# A minibinder against GspF, edit by edit

The starting design is a helical minibinder of 88 residues that rests its second and third helices against General secretion pathway protein GspF, from Pseudomonadota. The target sequence may cover just one domain of that protein. All structures and binding outcomes here are computed rather than measured.

Target sequence: MTPRTRDEFLDLVDQLIFEIEEVMMCAQDEGDPEDYEFSELLPVYEQLSGDLKKLHAEVMQGRHVFGEDRDLPFMPLVNKWKQRLPFYNLFATLNAAQKHGF

Starting design: MSEEEIIVEVIEAMLEVFGEIIENSDNLEELKKAYKAAKSIYIFVQANSGLFSYEQLRAVREVHRDVFFAYHAVLREKKKEEKEKKKQ

Predicted structure:
């Protein structure tokens, strides 16, 4: 499901935003209050959600530069937490499309 | 009809069922079951994305999201009611 267009790229960004929101809301509404693993990840999820929303806005406004084999700016954070992000592969797919360009 | 065409038709029918549930239900257990079913369909469609058009993939994601929020809206409302009862 690698994006091949700007619209498909934005849809993947939206999908990632929802995946983060789903995890955060499930933890809030159904979670074990003693789950320290989620507590450590909350700031990461909040940061990535904000970064993805910013990316979405910049792409919508035509201000985002694709291609030139350049990573998305939040990929160092994603990679730092690779082993604990359940949807890391979606980030990797998004970044591959970013690096390749359209 | 091919097996692939049957699969697509079943998923489209299920999306309609989910839409009707979220418009007509405030039953927490029903919404939870709908969410689990919609999530399972979302996972299946993502793994088999080659069988679906772009618009179908988007529709599945949107319905899954809508069911999720409908379920959690009711869940949060029930928790709020329980909290208000304890204050009384």
């Amino acid at each position: 499901m690698t994006p091949r267009t700007r619209d498909e790229f934005l849809d993947l960004v939206d999908q990632l935003i929802f995946e983060i929101e789903e995890v955060m809301m499930c933890a809030q509404d159904e979670g074990d209050p003693e789950d320290y693993e989620f507590s450590e990840l909350l700031p990461v999820y909040e940061q990535l959600s904000g970064d993805l929303k910013k990316l979405h806005a910049e792409v919508m406004q035509g201000r985002h530069v694709f291609g030139e084999d350049r990573d998305l700016p939040f990929m160092p954070l994603v990679n730092k937490w690779k082993q604990r992000l359940p949807f890391y592969n979606l980030f990797a797919t998004l970044n591959a499309a970013q690096k390749h360009g359209f | 009809m091919s097996e692939e065409e049957i699969i697509v038709e079943v998923i489209e029918a299920m999306l309609e069922v989910f839409g009707e549930i979220i418009e007509n239900s405030d039953n927490l257990e029903e919404l939870k079951k709908a969410y689990k079913a919609a999530k399972s369909i979302y996972i299946f469609v993502q793994a088999n994305s080659g069988l679906f058009s772009y618009e179908q993939l988007r529709a599945v994601r949107e319905v899954h999201r809508d069911v999720f929020f409908a379920y959690h809206a009711v869940l949060r409302e029930k928790k709020k009611e329980e909290k208000e009862k304890k204050k009384q």

The target presents a largely helical, acidic face, with a hydrophobic patch formed by F18, M25 and C26. Binder helix 3 runs along it. At one end, Y54 and R61 reach target D11. In the middle, F68 and F69 cover the patch, and at the other end Y71, H72 and R76 meet target D29 and E30. Helix 2 lies alongside, offering Y35 and K39 to target E22, and Y42 to target Q15 and E19.

Each trial edits the best binder so far, called the baseline, and is judged against it.

## The acidic rim

Trial 1 combines S49A and Y71L. Binder S49, in a loop, only grazes target M1, while Y71 rests against target E30 and hydrogen-bonds to it. The variant is predicted to bind less avidly than the baseline. Neither new residue keeps a lasting contact, although binder K79 gains contacts with target Q28 and D29. Leucine cannot replace the tyrosine's hydrogen bond, which is a plausible cause, but the edits are not tested apart.

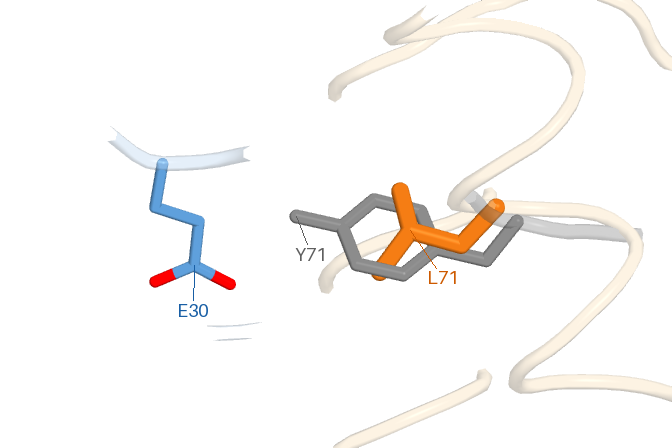
Y71L beside target E30, with the old side chain in gray, the new one in orange and the target in blue. Each close-up shows one of several predicted models, with close polar atoms joined by dashes; a bond that most other predictions lack is treated as absent in the text.

Trial 2 makes Y35T and Y42Q on helix 2. Y35 hydrogen-bonds to target E22, and Y42 to target Q15 and E19. The takeaway for this pair is that predicted binding deteriorates. T35 falls out of regular contact, and Q42 only brushes the old partners. Both can still form hydrogen bonds, so the likely problem is their shorter reach.

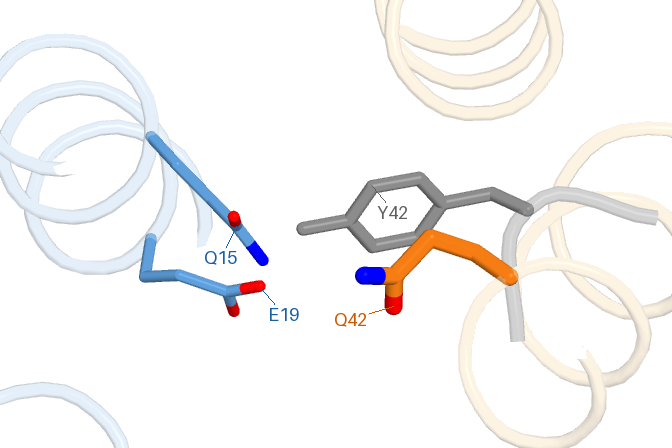
Y42Q with target Q15 and E19.

Trial 3 is K39E. The lysine lies against target E22 and forms a salt bridge with it. The modelled interaction with the target suffers badly. E39 now puts a negative charge close to E22, presumably turning an attraction into a repulsion on an already acidic surface.

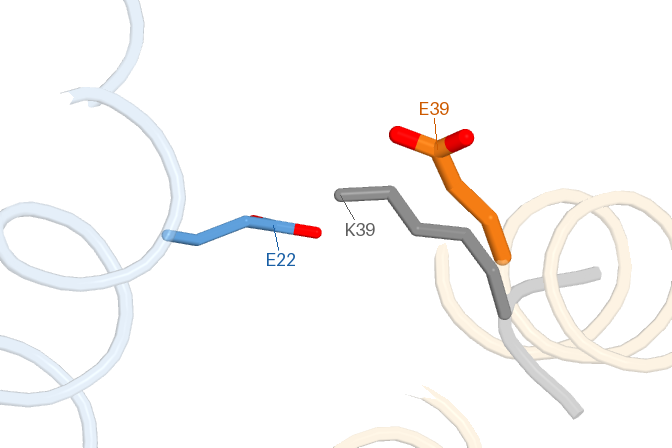
K39E next to target E22.

Trial 4 pairs R65K with H72Y on helix 3. R65 leans on target F18, while H72 touches target M25, C26 and D29 and hydrogen-bonds to D29. With both edits in place, the binder is predicted to match the baseline, and they are not kept. K65 still meets F18. Y72 retains the histidine's neighbours but moves its hydrogen bond to target E30, and binder F68 loses touch with target C26. The replacements seem to do much the same jobs as the originals.

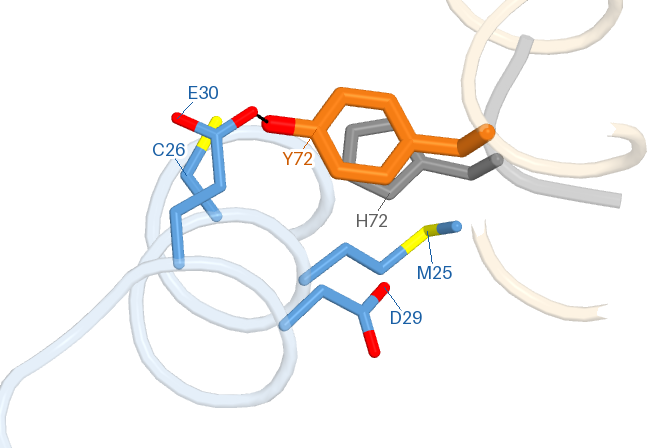
H72Y among target M25, C26, D29 and E30.

## Helix 3, from target D11 to the hydrophobic patch

Trial 5 combines K39N and F68V. K39 pairs with target E22, and F68 nestles among target F18, E22, M25 and C26. Computed binding strength is far lower than for the baseline. N39 makes no dependable contact, and V68 reaches only F18 and E22. Binder Y42 and F69 also lose contacts. The missing charge and the reduced cover of the patch could both contribute.

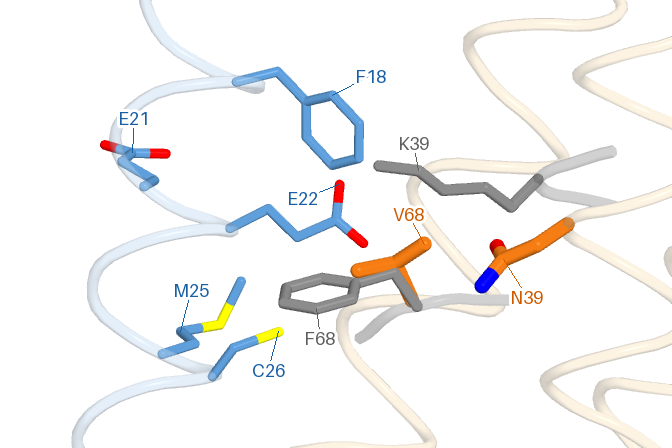
F68V and K39N with target F18, E21, E22, M25 and C26.

Trial 6 is Y54E, near the start of helix 3. The tyrosine sits against target E8 and D11 and hydrogen-bonds to D11. On assessment, the variant is predicted to underperform the baseline. E54 is left with a faint touch on target M1. The loss of the ring and the arrival of a carboxylate near acidic residues probably both count against it.

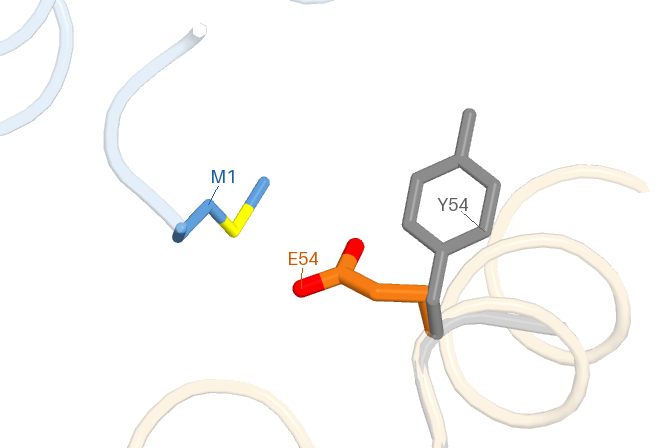
Y54E near target M1, with the old binder laid onto the new pose.

Trial 7, F68W, enlarges the ring that meets target F18, E22, M25 and C26. This variant is expected to bind far less avidly than the baseline. It cannot be placed reliably on the target, so there are no new contacts to interpret. One possibility is that the indole is too bulky for the space phenylalanine fills.

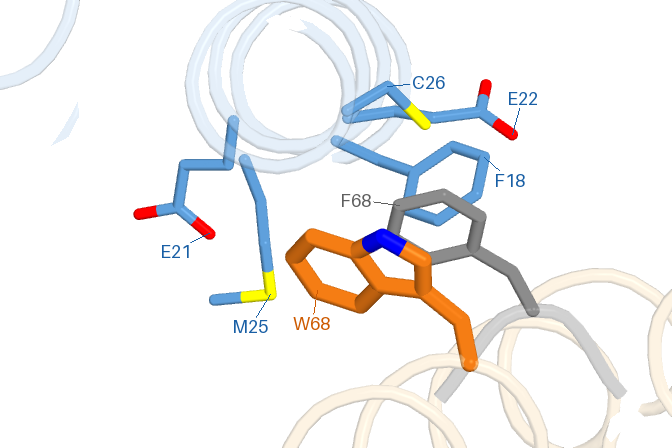
F68W with target F18, E21, E22, M25 and C26.

Trial 8 is H64R, at a histidine that rests on target F18. Here the takeaway is that predicted binding improves, and H64R joins the baseline. R64 keeps the F18 contact and adds salt bridges to target E19 and E22. Binder Y35 settles against E22, while Y42 gives up its hydrogen bonds and F69 its contact with target E21. Arginine probably suits this spot because it can lie along an aromatic ring while carrying its charge out to the acids beyond.

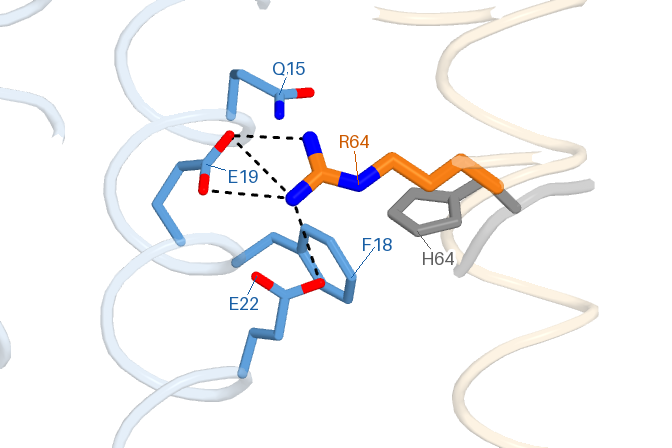
H64R with target Q15, F18, E19 and E22.

Trial 9 makes R61L and R64V. R61 forms a salt bridge with target D11 and touches Q15, while R64 engages target F18, E19 and E22. The computed interaction suffers severely. No trustworthy bound arrangement emerges. Removing positive charges that face an acidic surface is a reasonable explanation, though the share of each edit is unknown.

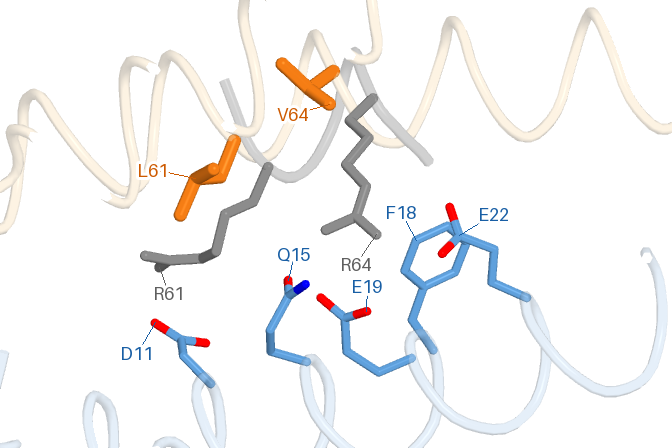
R61L and R64V, with the variant laid onto the earlier design's pose beside target D11, Q15, F18, E19 and E22.

Trial 10 is L57A, at a leucine in contact with target M1. With this edit in place, the binder is expected to match the baseline, which keeps L57. The alanine only skims M1, suggesting that this contact with the tip of the target chain contributes little.

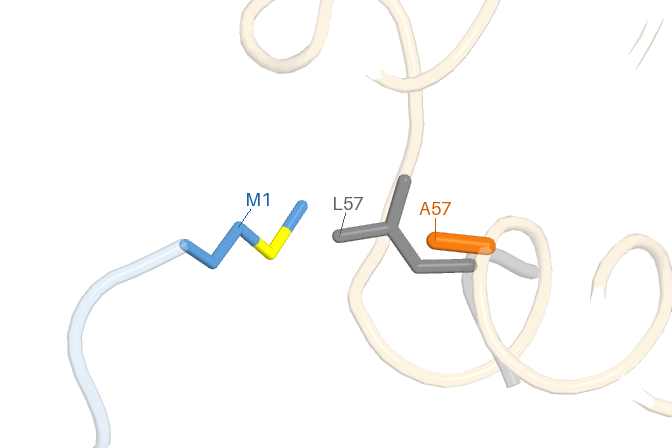
L57A beside target M1.

## Around target E22

Trial 11 combines K39Y and Y42L. In the baseline, K39 holds its salt bridge to target E22 and Y42 lies against target Q15. Predicted binding strength falls far below the baseline's. Y39 finds no stable partner, and L42 scarcely reaches Q15. Contacts also shift farther away, with binder Y54 and R61 losing their polar links to target D11. The result fits a need for positive charge at 39, although Y42L may share the blame.

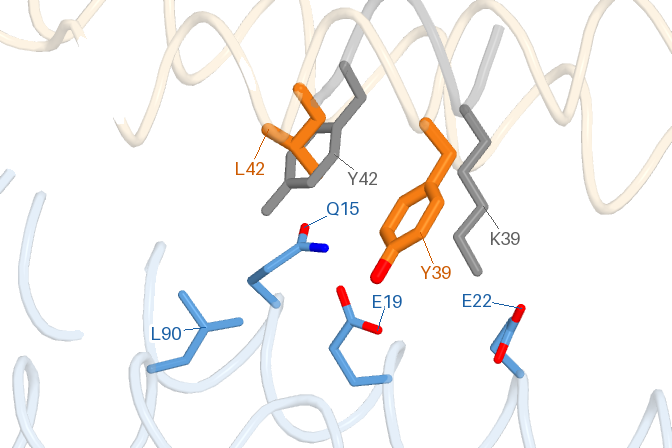
Y42L and K39Y with target Q15, E19, E22 and L90.

Trial 12, F68I, puts a branched aliphatic side chain in place of the ring that spans target F18, E22, M25 and C26. As modelled, the binder underperforms the baseline by a wide margin. Like valine earlier, I68 touches F18 and E22 but misses M25 and C26. Because this edit comes alone, it suggests that hydrophobicity is not enough without the shape to span the patch.

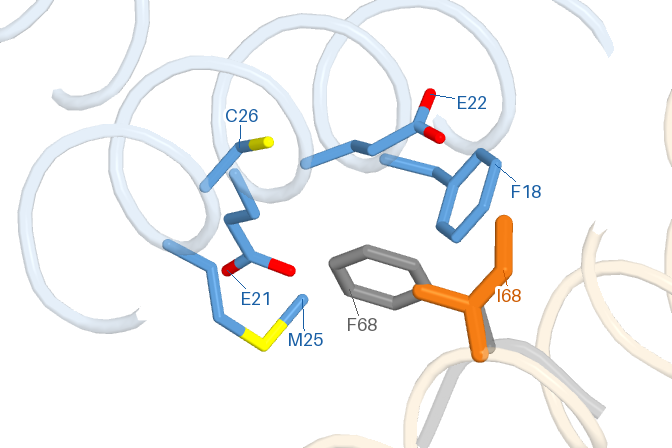
F68I with target F18, E21, E22, M25 and C26.

Trial 13, F68N, offers the same target residues a small polar amide. The variant is predicted to bind much less avidly than the baseline. N68 touches F18 and hydrogen-bonds to E22, but leaves M25 and C26, and binder K39 and R64 both lose their salt bridges to E22. The new hydrogen bond seems poor compensation for the lost packing and charge pairing.

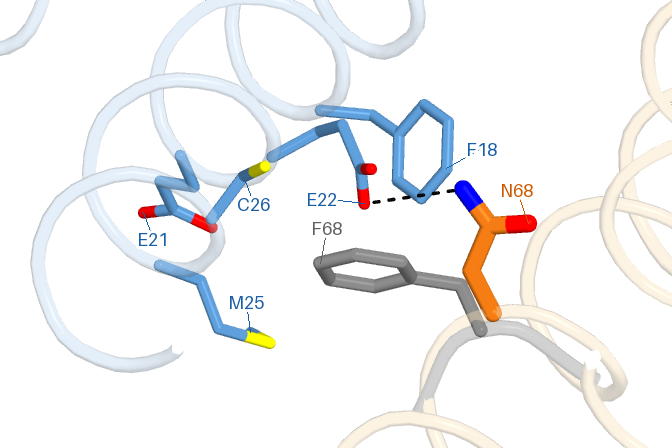
F68N with target F18, E21, E22, M25 and C26.

## The target's N-terminal end

Trial 14 is Y54W. In the current baseline, the tyrosine touches target M1 and E8 and hydrogen-bonds to D11. The takeaway for Y54W is that computed binding improves, and the edit is carried forward. W54 keeps a hydrogen bond to D11 while spreading across target M1, P3, E8, D11 and L12. The broader ring probably buries more surface, enough to outweigh losses that include binder R61's salt bridge to D11. Tryptophan fares very differently at 68, so the value of extra bulk depends on the site.

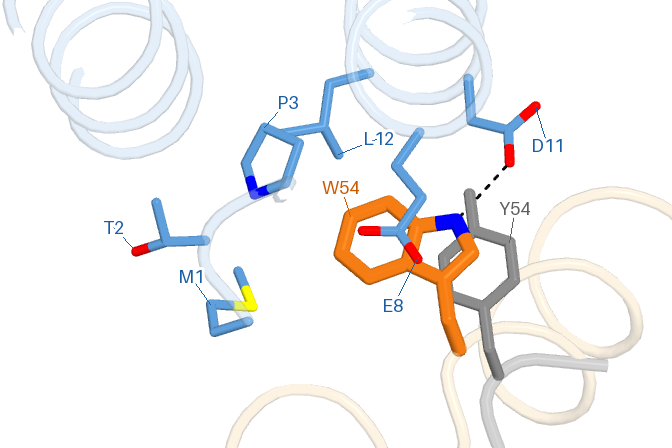
Y54W among target M1, T2, P3, E8, D11 and L12.

Trial 15 is R61F, at an arginine that now only rests against target Q15. The predicted interaction is essentially unaffected, so the baseline stands. F61 touches target D14, Q15 and F18, and binder R58 gains a salt bridge to D14. These added contacts bring no clear benefit, perhaps because losing a positive charge offsets them.

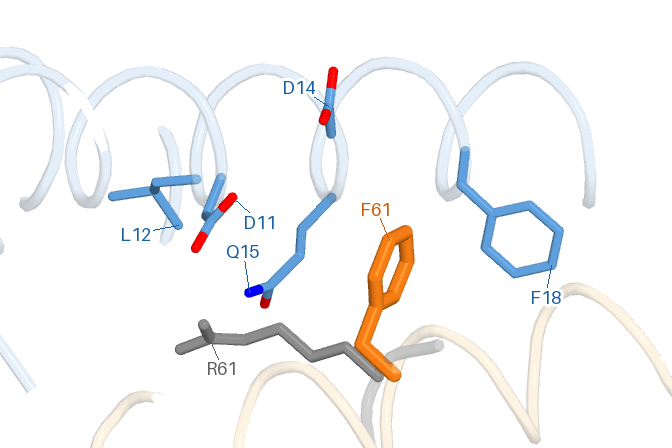
R61F with target D11, L12, D14, Q15 and F18.

Trial 16 combines R58K with R61F. R58 lies against target D11 in a salt bridge, and R61 touches target Q15. With the pair in place, the binder is predicted to outbind the baseline, and both edits are kept. K58 preserves the salt bridge, and F61 meets Q15 and F18. On helix 2, Y42 and Q46 gain hydrogen bonds to target Q15, and Q46 also bonds to the backbone of target M1.

Since R61F alone is neutral, R58K appears to make the difference, at least when F61 is present. Its own contacts are unchanged and do not explain why, though better seating of helix 2 may contribute.

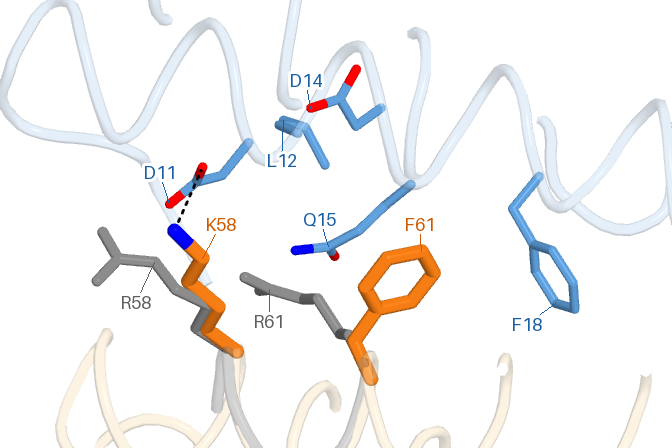
R61F and R58K with target D11, L12, D14, Q15 and F18.

## Target F18 and its neighbours

Trial 17 is R64K. The arginine lies on target F18 and forms salt bridges with E19 and E22. Modelled binding strength is far lower than for the baseline. K64 retains the salt bridges but loses F18, and binder K39 loses its own bridge to E22. Charge alone thus seems insufficient here. Arginine's flat guanidinium group may supply packing that lysine's small ammonium group cannot.

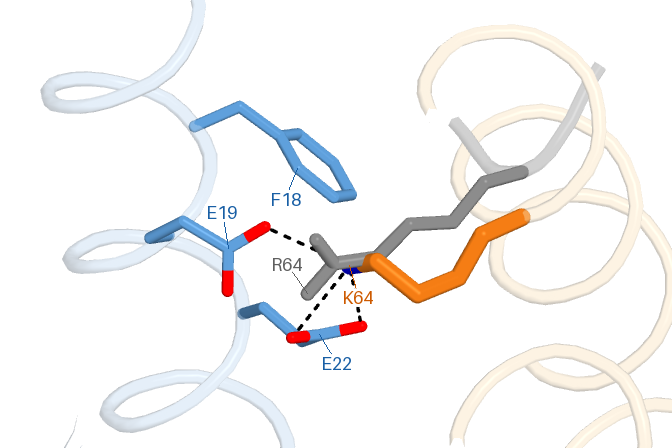
R64K with target F18, E19 and E22.

Trial 18, F68Y, adds a hydroxyl to the ring lying among target F18, E22, M25 and C26. The computed assessment has this binder underperforming the baseline. Y68 keeps F18, E22 and M25 but loses C26, and binder F69 and H72 lose contact with M25. The hydroxyl may fit awkwardly in a snug, largely nonpolar site. Keeping the same ring could explain why the cost is milder than for the other replacements.

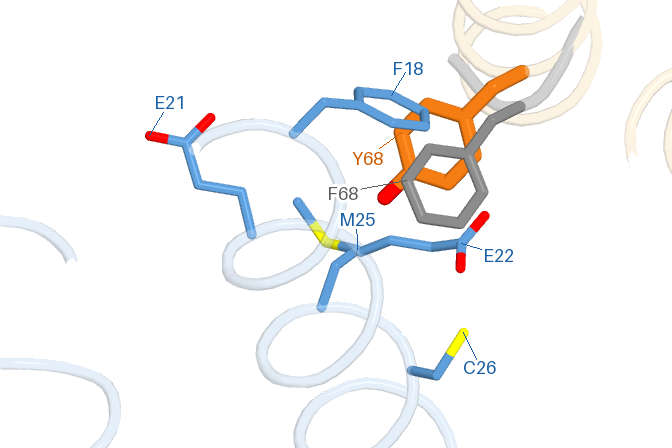
F68Y with target F18, E21, E22, M25 and C26.

Trial 19 makes K39N and F68L, changing the lysine paired with target E22 and the ring covering the hydrophobic patch. The variant is expected to bind far less avidly than the baseline. N39 again has no consistent partner, and L68 touches E22 and C26 but misses F18 and M25. Binder R64 also comes away from F18. The effects cannot be separated, but they agree with earlier losses at both positions.

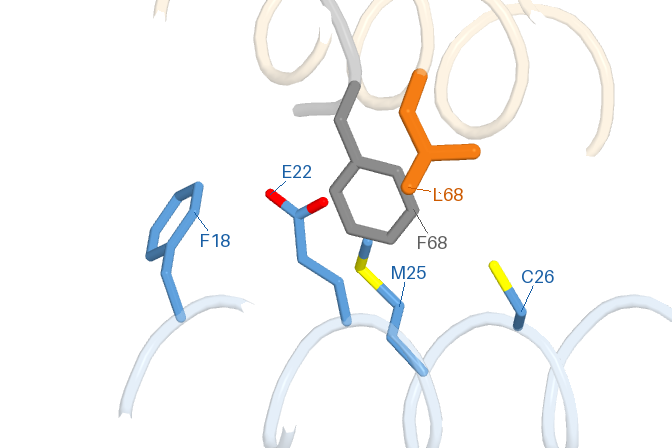
F68L with target F18, E22, M25 and C26.

## The interface as a whole

The best design is the one from trial 16, which carries Y54W, R58K, R61F and H64R. It is predicted to bind far better than the starting design, and its interface is modelled with confidence.

Final design: MSEEEIIVEVIEAMLEVFGEIIENSDNLEELKKAYKAAKSIYIFVQANSGLFSWEQLKAVFEVRRDVFFAYHAVLREKKKEEKEKKKQ

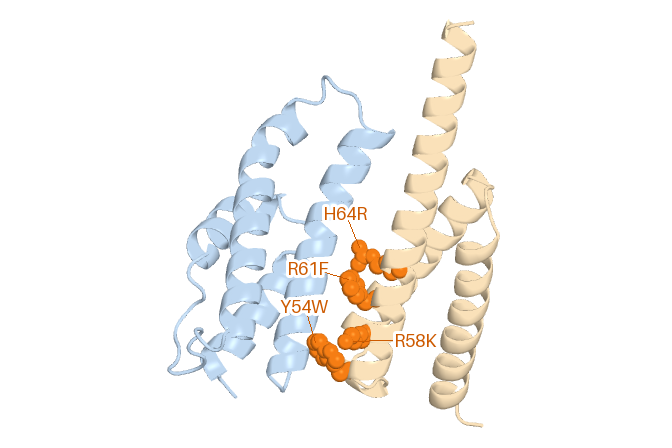
The final complex, with the target in pale blue, the binder in pale orange and the side chains that differ from the start as orange spheres.

The predictions favor a binder that covers the target's hydrophobic patch with a well-fitted ring and meets the surrounding acids with positive charges. At the centre, they favor phenylalanine at 68, lysine at 39 to pair with target E22, and arginine at 64 to combine salt bridges with packing against target F18.

Toward the target's N-terminus, they favor tryptophan at 54 for its broad surface and hydrogen bond, and lysine at 58 together with phenylalanine at 61. The tyrosines at 35, 42 and 71 look worth keeping, though that evidence comes from paired edits. Positions 57, 65 and 72 tolerate the replacements tried.

The predictions disfavor acidic side chains at 39 or 54, lysine in place of arginine at 64, and paired edits that strip the charge from 39 or 64. They also disfavor every replacement tried for F68, whether smaller, larger or more polar.